Scientist: The target is thioredoxin from Halobacteria: MSESEFVTDEPIHVESVEHFQELVDRDGVVLVDFYADWCGPCKMLEPIVENIAADTDAVVLKVDTEELGQLSAAYQVQSIPNVVFFADGEPKKRVVGMRGEEVLRSVVEELSS

The starting antibody Fv, numbered sequentially along each chain, is: VH: QVQLQESGPGLVKPSETLSLTCTVSGFSVSLASWHWVRQAPGKGLEWLGVILPNARTTYNTPFTSRLTISVDTSKNQFSLKLSSVTAADTAVYYCARIRVYQDPHWGQGTLVTVSS VL: EIVLTQSPDFQSVTPKEKVTITCRASQSVSSYLHWYQQKPDQSPKLLIKHASTLASGIPSRFSGSGSGTDFTLTINSLEAEDAATYYCQQLYSFPYTFGQGTKLEIK

This is the structural model for those sequences.
Amino acid sequence: MSESEFVTDEPIHVESVEHFQELVDRDGVVLVDFYADWCGPCKMLEPIVENIAADTDAVVLKVDTEELGQLSAAYQVQSIPNVVFFADGEPKKRVVGMRGEEVLRSVVEELSS
Amino acid sequence: QVQLQESGPGLVKPSETLSLTCTVSGFSVSLASWHWVRQAPGKGLEWLGVILPNARTTYNTPFTSRLTISVDTSKNQFSLKLSSVTAADTAVYYCARIRVYQDPHWGQGTLVTVSS
Amino acid sequence: EIVLTQSPDFQSVTPKEKVTITCRASQSVSSYLHWYQQKPDQSPKLLIKHASTLASGIPSRFSGSGSGTDFTLTINSLEAEDAATYYCQQLYSFPYTFGQGTKLEIK
């Protein structure tokens, strides 16, 4: 059964640990954006990850670290913004801090090949 | 279910310190950011400040010298202290959890009157 | 500090009409803007979050639009119960400032 049923052109806001596990356990690339509402650089990253969700087959998840602190702990998120890339259900790459769209897109392209 | 409730004296004398507590139920106070907002009678809403999970605070510019926001994790509360009050500080005070993508939680508000 | 200016300050409106309230930010707030309704002696009630997303339990006659500096709250068919004061709030950067408010009354 393909996990691509949840492919969308917008980021998905993760509601629970169970929801997260269902979304990352899929074929293809999942970009996970760990953020908090008070984080200025996280807000600057938002249009970038929105573009990636709209323009690529990657599924983009947003994880609010104030709601889902145990996910932050599980993936050793010690600072935000923090982006973890999954491929075929496994974490493969991490980008810490504010980075340009081309950096994030290149990771998506690398993991899609 | 998250609920917020303000408490404290409804009357404060000029030059004294206004002190309010917000009791949080249904959620650990240490895990989120918490806000204070006020509204003078017949006036608009005014954001006062926030305390973050790491205990860092940010205060609105007019209040930076008078305002202290703190957390008491043992009581699951956060509080506001506003020093050197005047009649201009008479307002309804709200505690709130304000979020971008999710609905906020607001306390019911408590009126504090500054009068001699 | 980001200043939010609402228009109009006050409006008297006939039921069933369309109402438009604007909020203009002094600098871009992207889509980090909420709309609240407040009735006398009540806490603010969220109507619209993140510029255009309808809050839980809010009737579909309310809608929000805009990004950057110019935002609009629309009530498509005003009901008597919509008489209230409306506020925009930006959440782009601290301090999380509010607009000055727009009071709607029913004729």

All structures here are computed, so every effect on binding is a prediction rather than a measurement.

The first candidate is H:S33V, where H: marks the heavy chain, L: the light chain and no prefix the target. This CDR-H1 serine hydrogen-bonds to E66 through both backbone and side chain. What does valine do?

Colleague: Predicted affinity decreases sharply, and no reliable bound pose emerges. Valine has no hydroxyl to offer the glutamate, which is a likely cause.

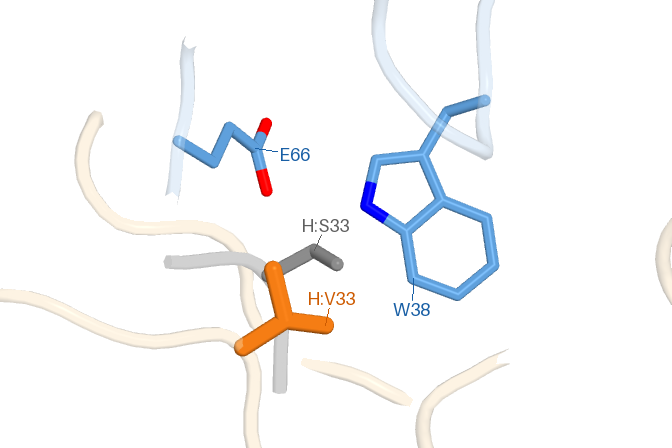
H:S33V is shown near W38 and E66, with the old side chain gray, the new one orange and target residues blue. These views use one predicted model apiece and draw its polar contacts as dashes; a bond that most other predictions lack is treated as absent in the text.

Scientist: L:Y32 in CDR-L1 rests against K43 and hydrogen-bonds to E46. What about L:Y32R?

Colleague: The modelled interaction gets weaker. The pose is too uncertain to assign contacts, but a positive charge may be a poorer neighbor for K43 than an aromatic ring.

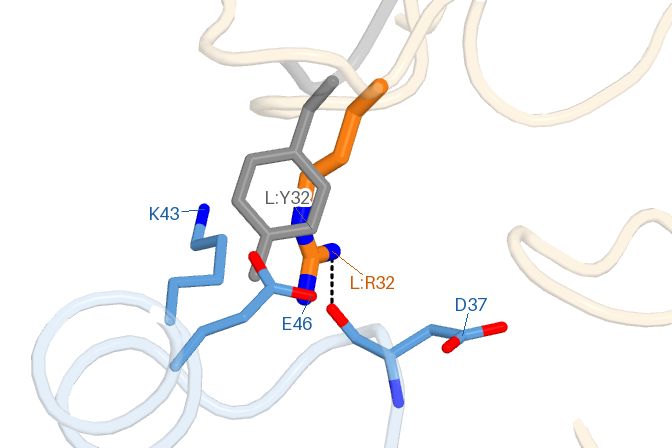
L:Y32R is shown with target residues D37, K43 and E46.

Scientist: H:R99 in CDR-H3 forms a salt bridge with E67. How does H:R99K compare?

Colleague: Predicted affinity increases greatly, and this becomes the reference, the design that later substitutions build on. The lysine bridges to D37, D64 and E66, while H:Q102 settles against E67 and H:R99's bridge is gone. L:L91 also loses its backbone hydrogen bond to K43. Lysine's compact charged tip probably fits among the clustered carboxylates better than arginine's broad, flat one.

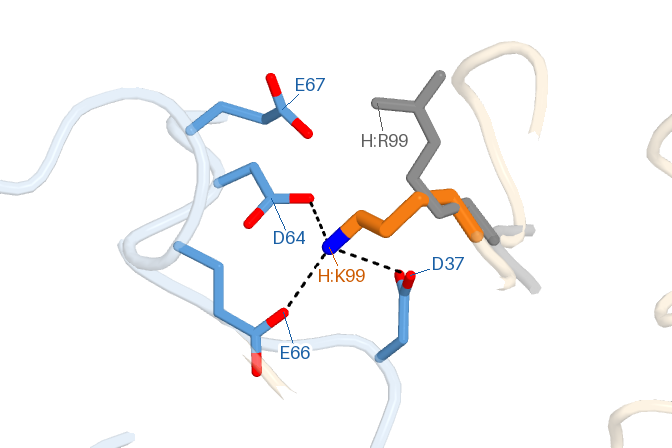
H:R99K is shown with target residues D37, D64, E66 and E67.

Scientist: Next is H:V100A/L:Y32K. The CDR-H3 valine lies against D37 and hydrogen-bonds to it through its backbone, and the tyrosine meets K43 and E46.

Colleague: The modelled interaction gets much weaker. Alanine keeps the backbone bond but loses the packing, and lysine pairs with E46 but leaves K43. Among other shifts, H:Y101 loses contact with Y35 and E46. The new salt bridge apparently cannot make up for the looser fit, though the two substitutions' effects cannot be separated.

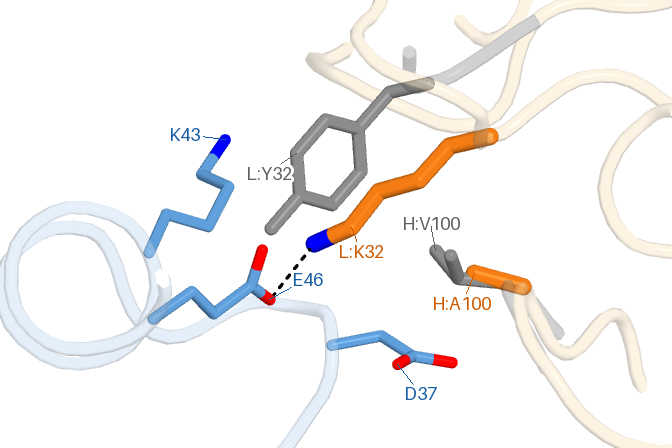
H:V100A/L:Y32K is shown with target residues D37, K43 and E46.

Scientist: And H:K99Y/H:V100Y? It replaces the lysine that bridges D37, D64 and E66, along with the valine against D37.

Colleague: There is a large decrease in predicted affinity, with no dependable pose. Removing the charge and adding two bulky rings plausibly disrupts the loop's fit to the acidic patch.

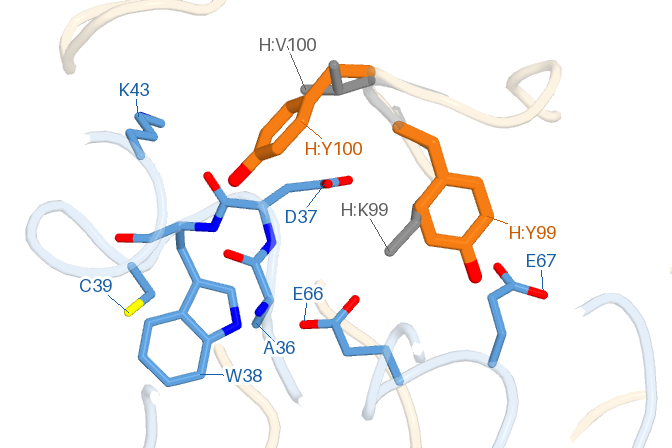
H:K99Y/H:V100Y is laid onto the reference pose near target residues including D37, W38, E66 and E67.

Scientist: H:F27 in CDR-H1 only grazes E66. What happens with H:F27K?

Colleague: The modelled interaction gets stronger, so H:F27K joins H:R99K in the reference. The new lysine hydrogen-bonds to the backbone of E66, and H:R97 gains a salt bridge to that glutamate. A flexible, positive hydrogen-bond donor likely suits this acidic loop better than a nonpolar ring.

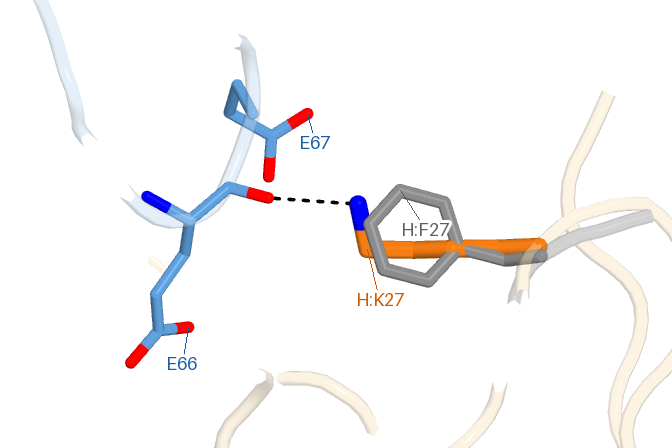
H:F27K is shown beside target residues E66 and E67.

Scientist: H:K99 now lies against E67 as well as bridging D37, D64 and E66. What does H:K99G give?

Colleague: Predicted affinity decreases steeply. Glycine makes only faint contact with D37, and H:Y101 comes away from K62, although L:L91 regains its bond to K43. The missing salt bridges are the likeliest cause, perhaps along with a floppier loop.

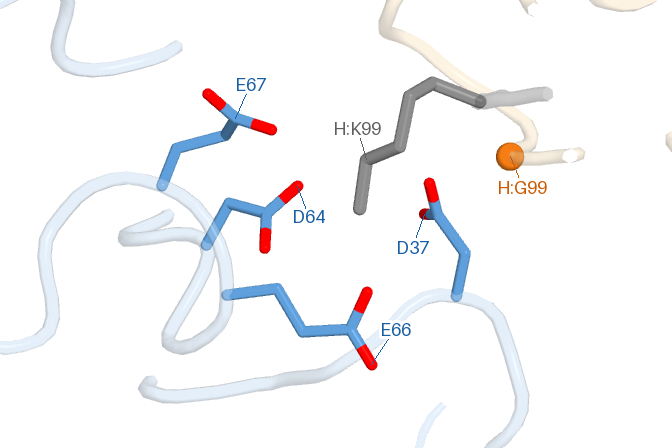
H:K99G is shown with target residues D37, D64, E66 and E67.

Scientist: Consider H:V100Y/L:Y96V. The valine has its packing and backbone bond with D37, which L:Y96 in CDR-L3 now only brushes.

Colleague: That pair makes the modelled interaction far weaker. H:Y100 keeps both D37 contacts, leans on W38 and hydrogen-bonds to its backbone. L:V96, L:L91 and H:H35 also reach W38, and H:K99 gains a bridge to E67, while H:R97 loses its bridge to E66. With so much gained, the contacts do not readily explain the result.

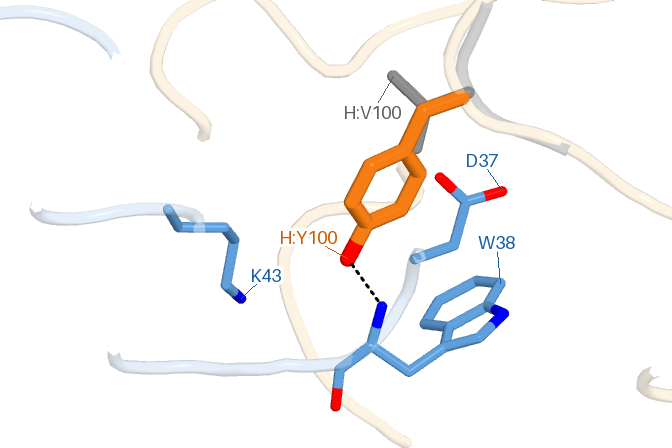
The H:V100Y substitution is shown with target residues D37, W38 and K43.

Scientist: H:Y101F/L:Y92F removes two hydroxyls. H:Y101 in CDR-H3 sits against H13, Y35 and K62 and hydrogen-bonds to E46. L:Y92 in CDR-L3 touches K43 and makes a backbone hydrogen bond to it.

Colleague: Predicted affinity is essentially unchanged, and the reference stays. H:F101 keeps the ring contacts and now packs against E46. L:F92 retains only the backbone bond, L:L91 adds one to K43, and H:Q102 leaves E67. The hydroxyls seem dispensable, at least when removed together.

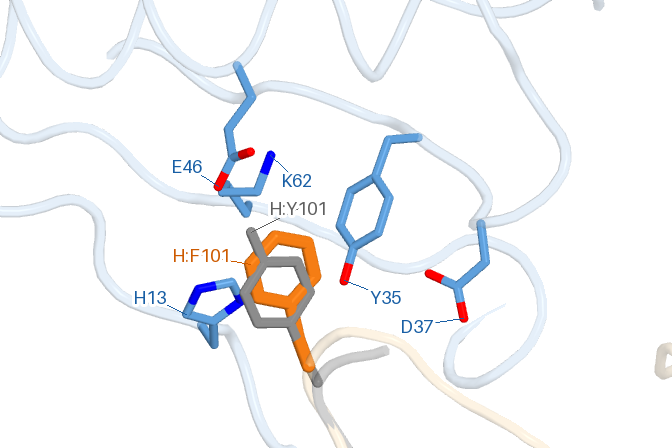
The H:Y101F substitution is shown with target residues H13, Y35, D37, E46 and K62.

Scientist: H:R97 in CDR-H3 forms salt bridges with E66 and E67. How does H:R97D fare?

Colleague: Predicted affinity decreases. Aspartate finds no stable contact, as one might expect of an acid facing glutamates. H:K27 trades its E66 backbone bond for a bridge to E67, and H:K99 also bridges E67 as H:Q102 leaves it. Those lysines may cushion the loss.

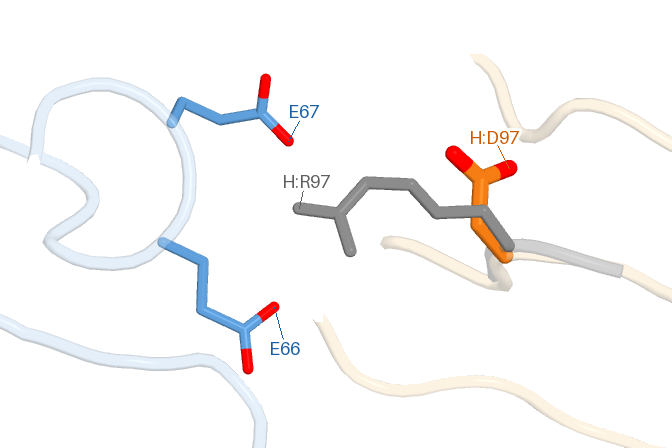
H:R97D is shown beside target residues E66 and E67.

Scientist: What about H:K27F/H:Y101R? The lysine bonds to the E66 backbone, and the tyrosine contacts H13, Y35, K62 and E46.

Colleague: The modelled interaction holds about level, so neither substitution is kept. H:F27 scarcely reaches E66, and both H:P53 and H:R97 lose contacts with that glutamate. H:R101 lies against H13 and hydrogen-bonds to it. Since lysine is favored over phenylalanine at H:27 when changed alone, the arginine may be offsetting a loss, but this candidate does not isolate it.

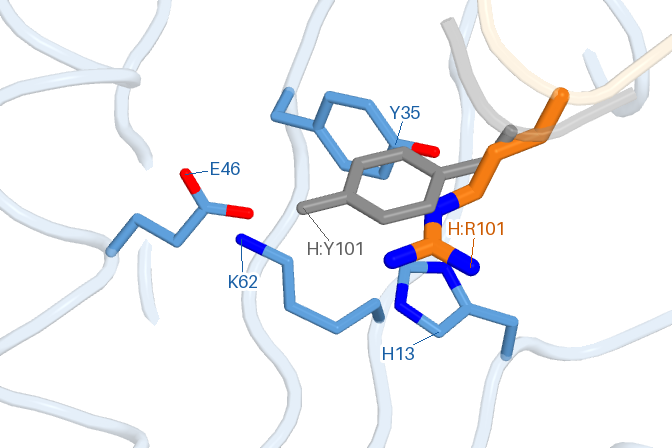
The H:Y101R substitution is shown with target residues H13, Y35, E46 and K62.

Scientist: Next comes H:A32L/H:Q102R. The CDR-H1 alanine hardly contacts E66, and the CDR-H3 glutamine rests on E67.

Colleague: Predicted affinity increases, and both substitutions enter the reference. Leucine packs against E66. Arginine stays against E67, adds a salt bridge to it and hydrogen-bonds to the backbone of V14. Meanwhile H:K27 switches from the E66 backbone to a bridge with E67, and H:Y101 leaves K62. Closer packing and better charge matching could both contribute, in unknown shares.

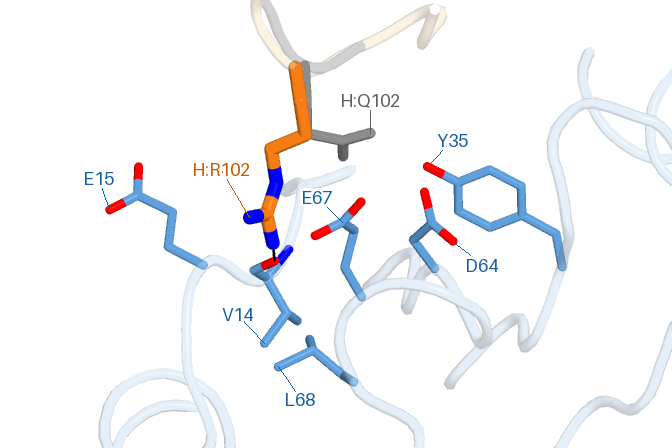
The H:Q102R substitution is shown with target residues including V14, E15, D64 and E67.

Scientist: With H:L32 now against E66, what does H:L32Y do?

Colleague: It makes the modelled interaction weaker. Tyrosine still touches E66, but H:P53 loses its contact with W38. The larger ring may nudge the neighboring CDR-H2 loop out of position.

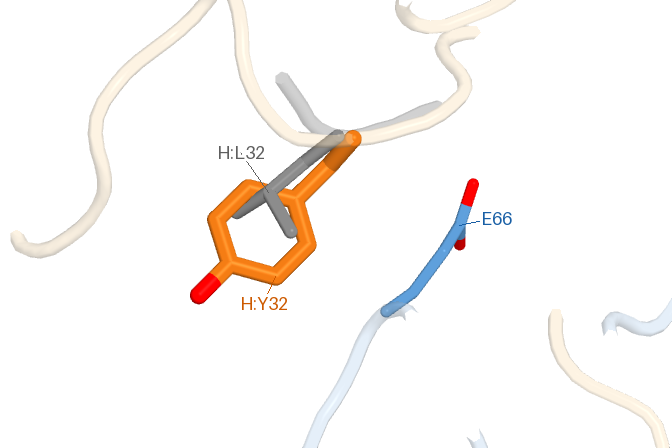
H:L32Y is shown beside target residue E66.

Scientist: Take H:V100P/L:Y32R. The valine holds D37 by packing and a backbone bond, while the tyrosine lies against K43 and E46 and hydrogen-bonds to the latter.

Colleague: Predicted affinity decreases greatly. Proline still touches D37 but loses the backbone bond. L:R32 contacts K43, bridges E46 and bonds to the D37 backbone, while H:R102 loses its bridge to E67. Either substitution could contribute, and again a salt bridge from L:32 to E46 does not rescue the pair.

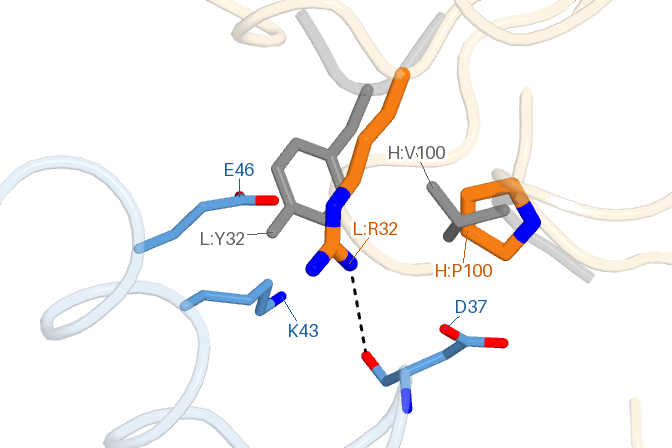
H:V100P/L:Y32R is shown with target residues D37, K43 and E46.

Scientist: H:P53 in CDR-H2 nestles against W38 and E66. How about H:P53V?

Colleague: The modelled interaction gets weaker. Valine leaves W38 and only skims E66, and H:S33 loses its backbone bond to E66. Proline's rigid ring probably supplies packing while also holding the local shape.

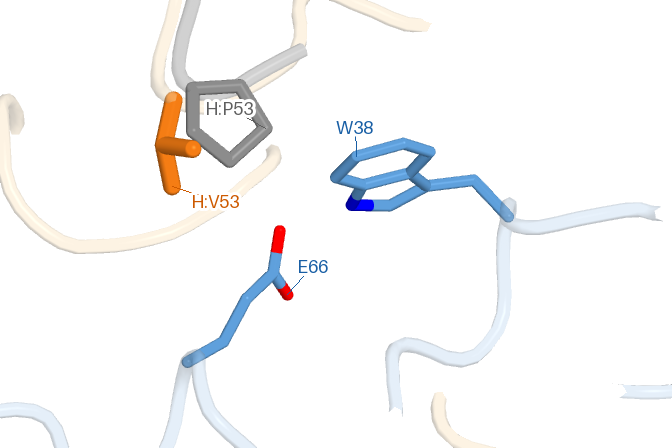
H:P53V is shown with target residues W38 and E66.

Scientist: What does H:V100P do alone, given the valine's packing and backbone bond with D37?

Colleague: The decrease in predicted affinity is large. Packing against D37 survives, but the hydrogen bond goes, consistent with proline having no backbone NH. H:Y101 also leaves Y35 and H:R102 loses its E67 bridge, suggesting that the disturbance spreads along CDR-H3.

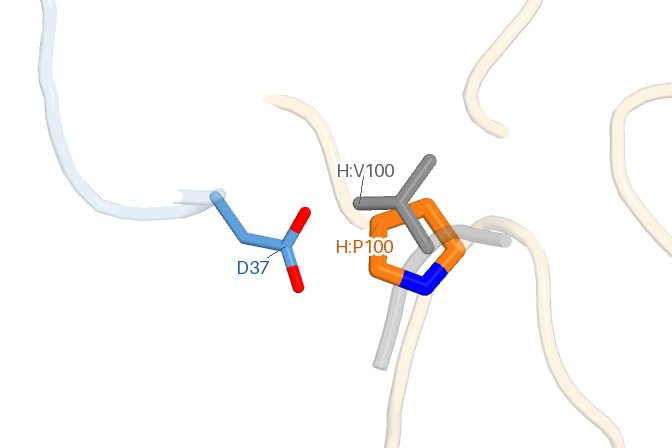
H:V100P is shown beside target residue D37.

Scientist: And H:S33G, at the serine whose backbone and hydroxyl both bond to E66?

Colleague: The modelled interaction gets much weaker. Glycine holds no lasting contact, H:L32 comes off E66, and H:R97 exchanges its E66 salt bridge for a bond to that residue's backbone. Valine and glycine both lack the hydroxyl, so it probably helps position E66 for its other partners.

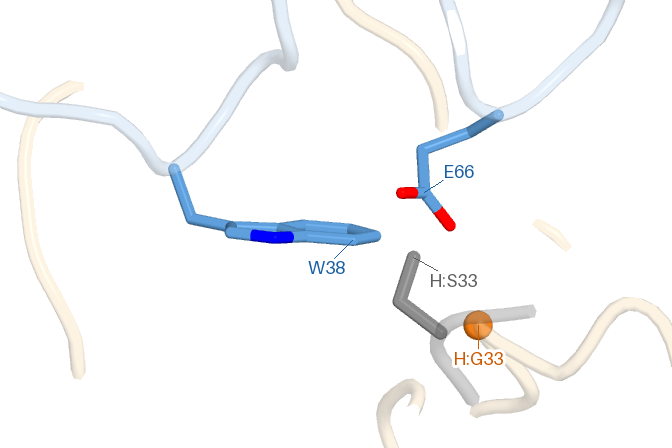
H:S33G is shown with target residues W38 and E66.

Scientist: Which design comes out best overall?

Colleague: The one carrying H:F27K/H:A32L/H:R99K/H:Q102R. Its predicted affinity is far higher than the starting design's, and its interface is modelled with confidence.

Its sequence is: VH: QVQLQESGPGLVKPSETLSLTCTVSGKSVSLLSWHWVRQAPGKGLEWLGVILPNARTTYNTPFTSRLTISVDTSKNQFSLKLSSVTAADTAVYYCARIKVYRDPHWGQGTLVTVSS VL: EIVLTQSPDFQSVTPKEKVTITCRASQSVSSYLHWYQQKPDQSPKLLIKHASTLASGIPSRFSGSGSGTDFTLTINSLEAEDAATYYCQQLYSFPYTFGQGTKLEIK

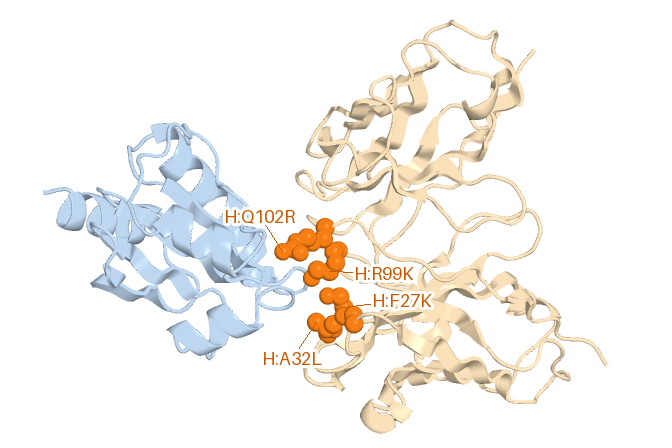
The whole final complex is shown with the target pale blue, the binder pale orange and the side chains that differ from the start as orange spheres.

Scientist: So what does this target want from a binder?

Colleague: The predictions favor positive side chains facing the acidic patch of D37, D64, E66 and E67: lysine at H:27 and H:99, and arginine at H:97 and H:102. Shape matters too, since lysine far outperforms arginine at H:99. Around E66 they favor serine at H:33, proline at H:53 and leucine over tyrosine at H:32, although the gain from H:L32 and H:R102 is seen only jointly.

The favored design also keeps H:V100 against D37 with its backbone free to hydrogen-bond, an aromatic ring at L:32 beside K43 and E46, and H:L52, H:P53 and L:F94 around W38. H:101 looks more tolerant, accepting phenylalanine or arginine in paired substitutions.

The predictions argue against stripping the charge from H:99, reversing it at H:97, removing the H:33 hydroxyl or putting proline at H:100. Arginine at L:32 is also disfavored, while lysine there and alanine or tyrosine at H:100 are suspect from paired substitutions only. Extra contacts alone do not ensure a stronger modelled interaction.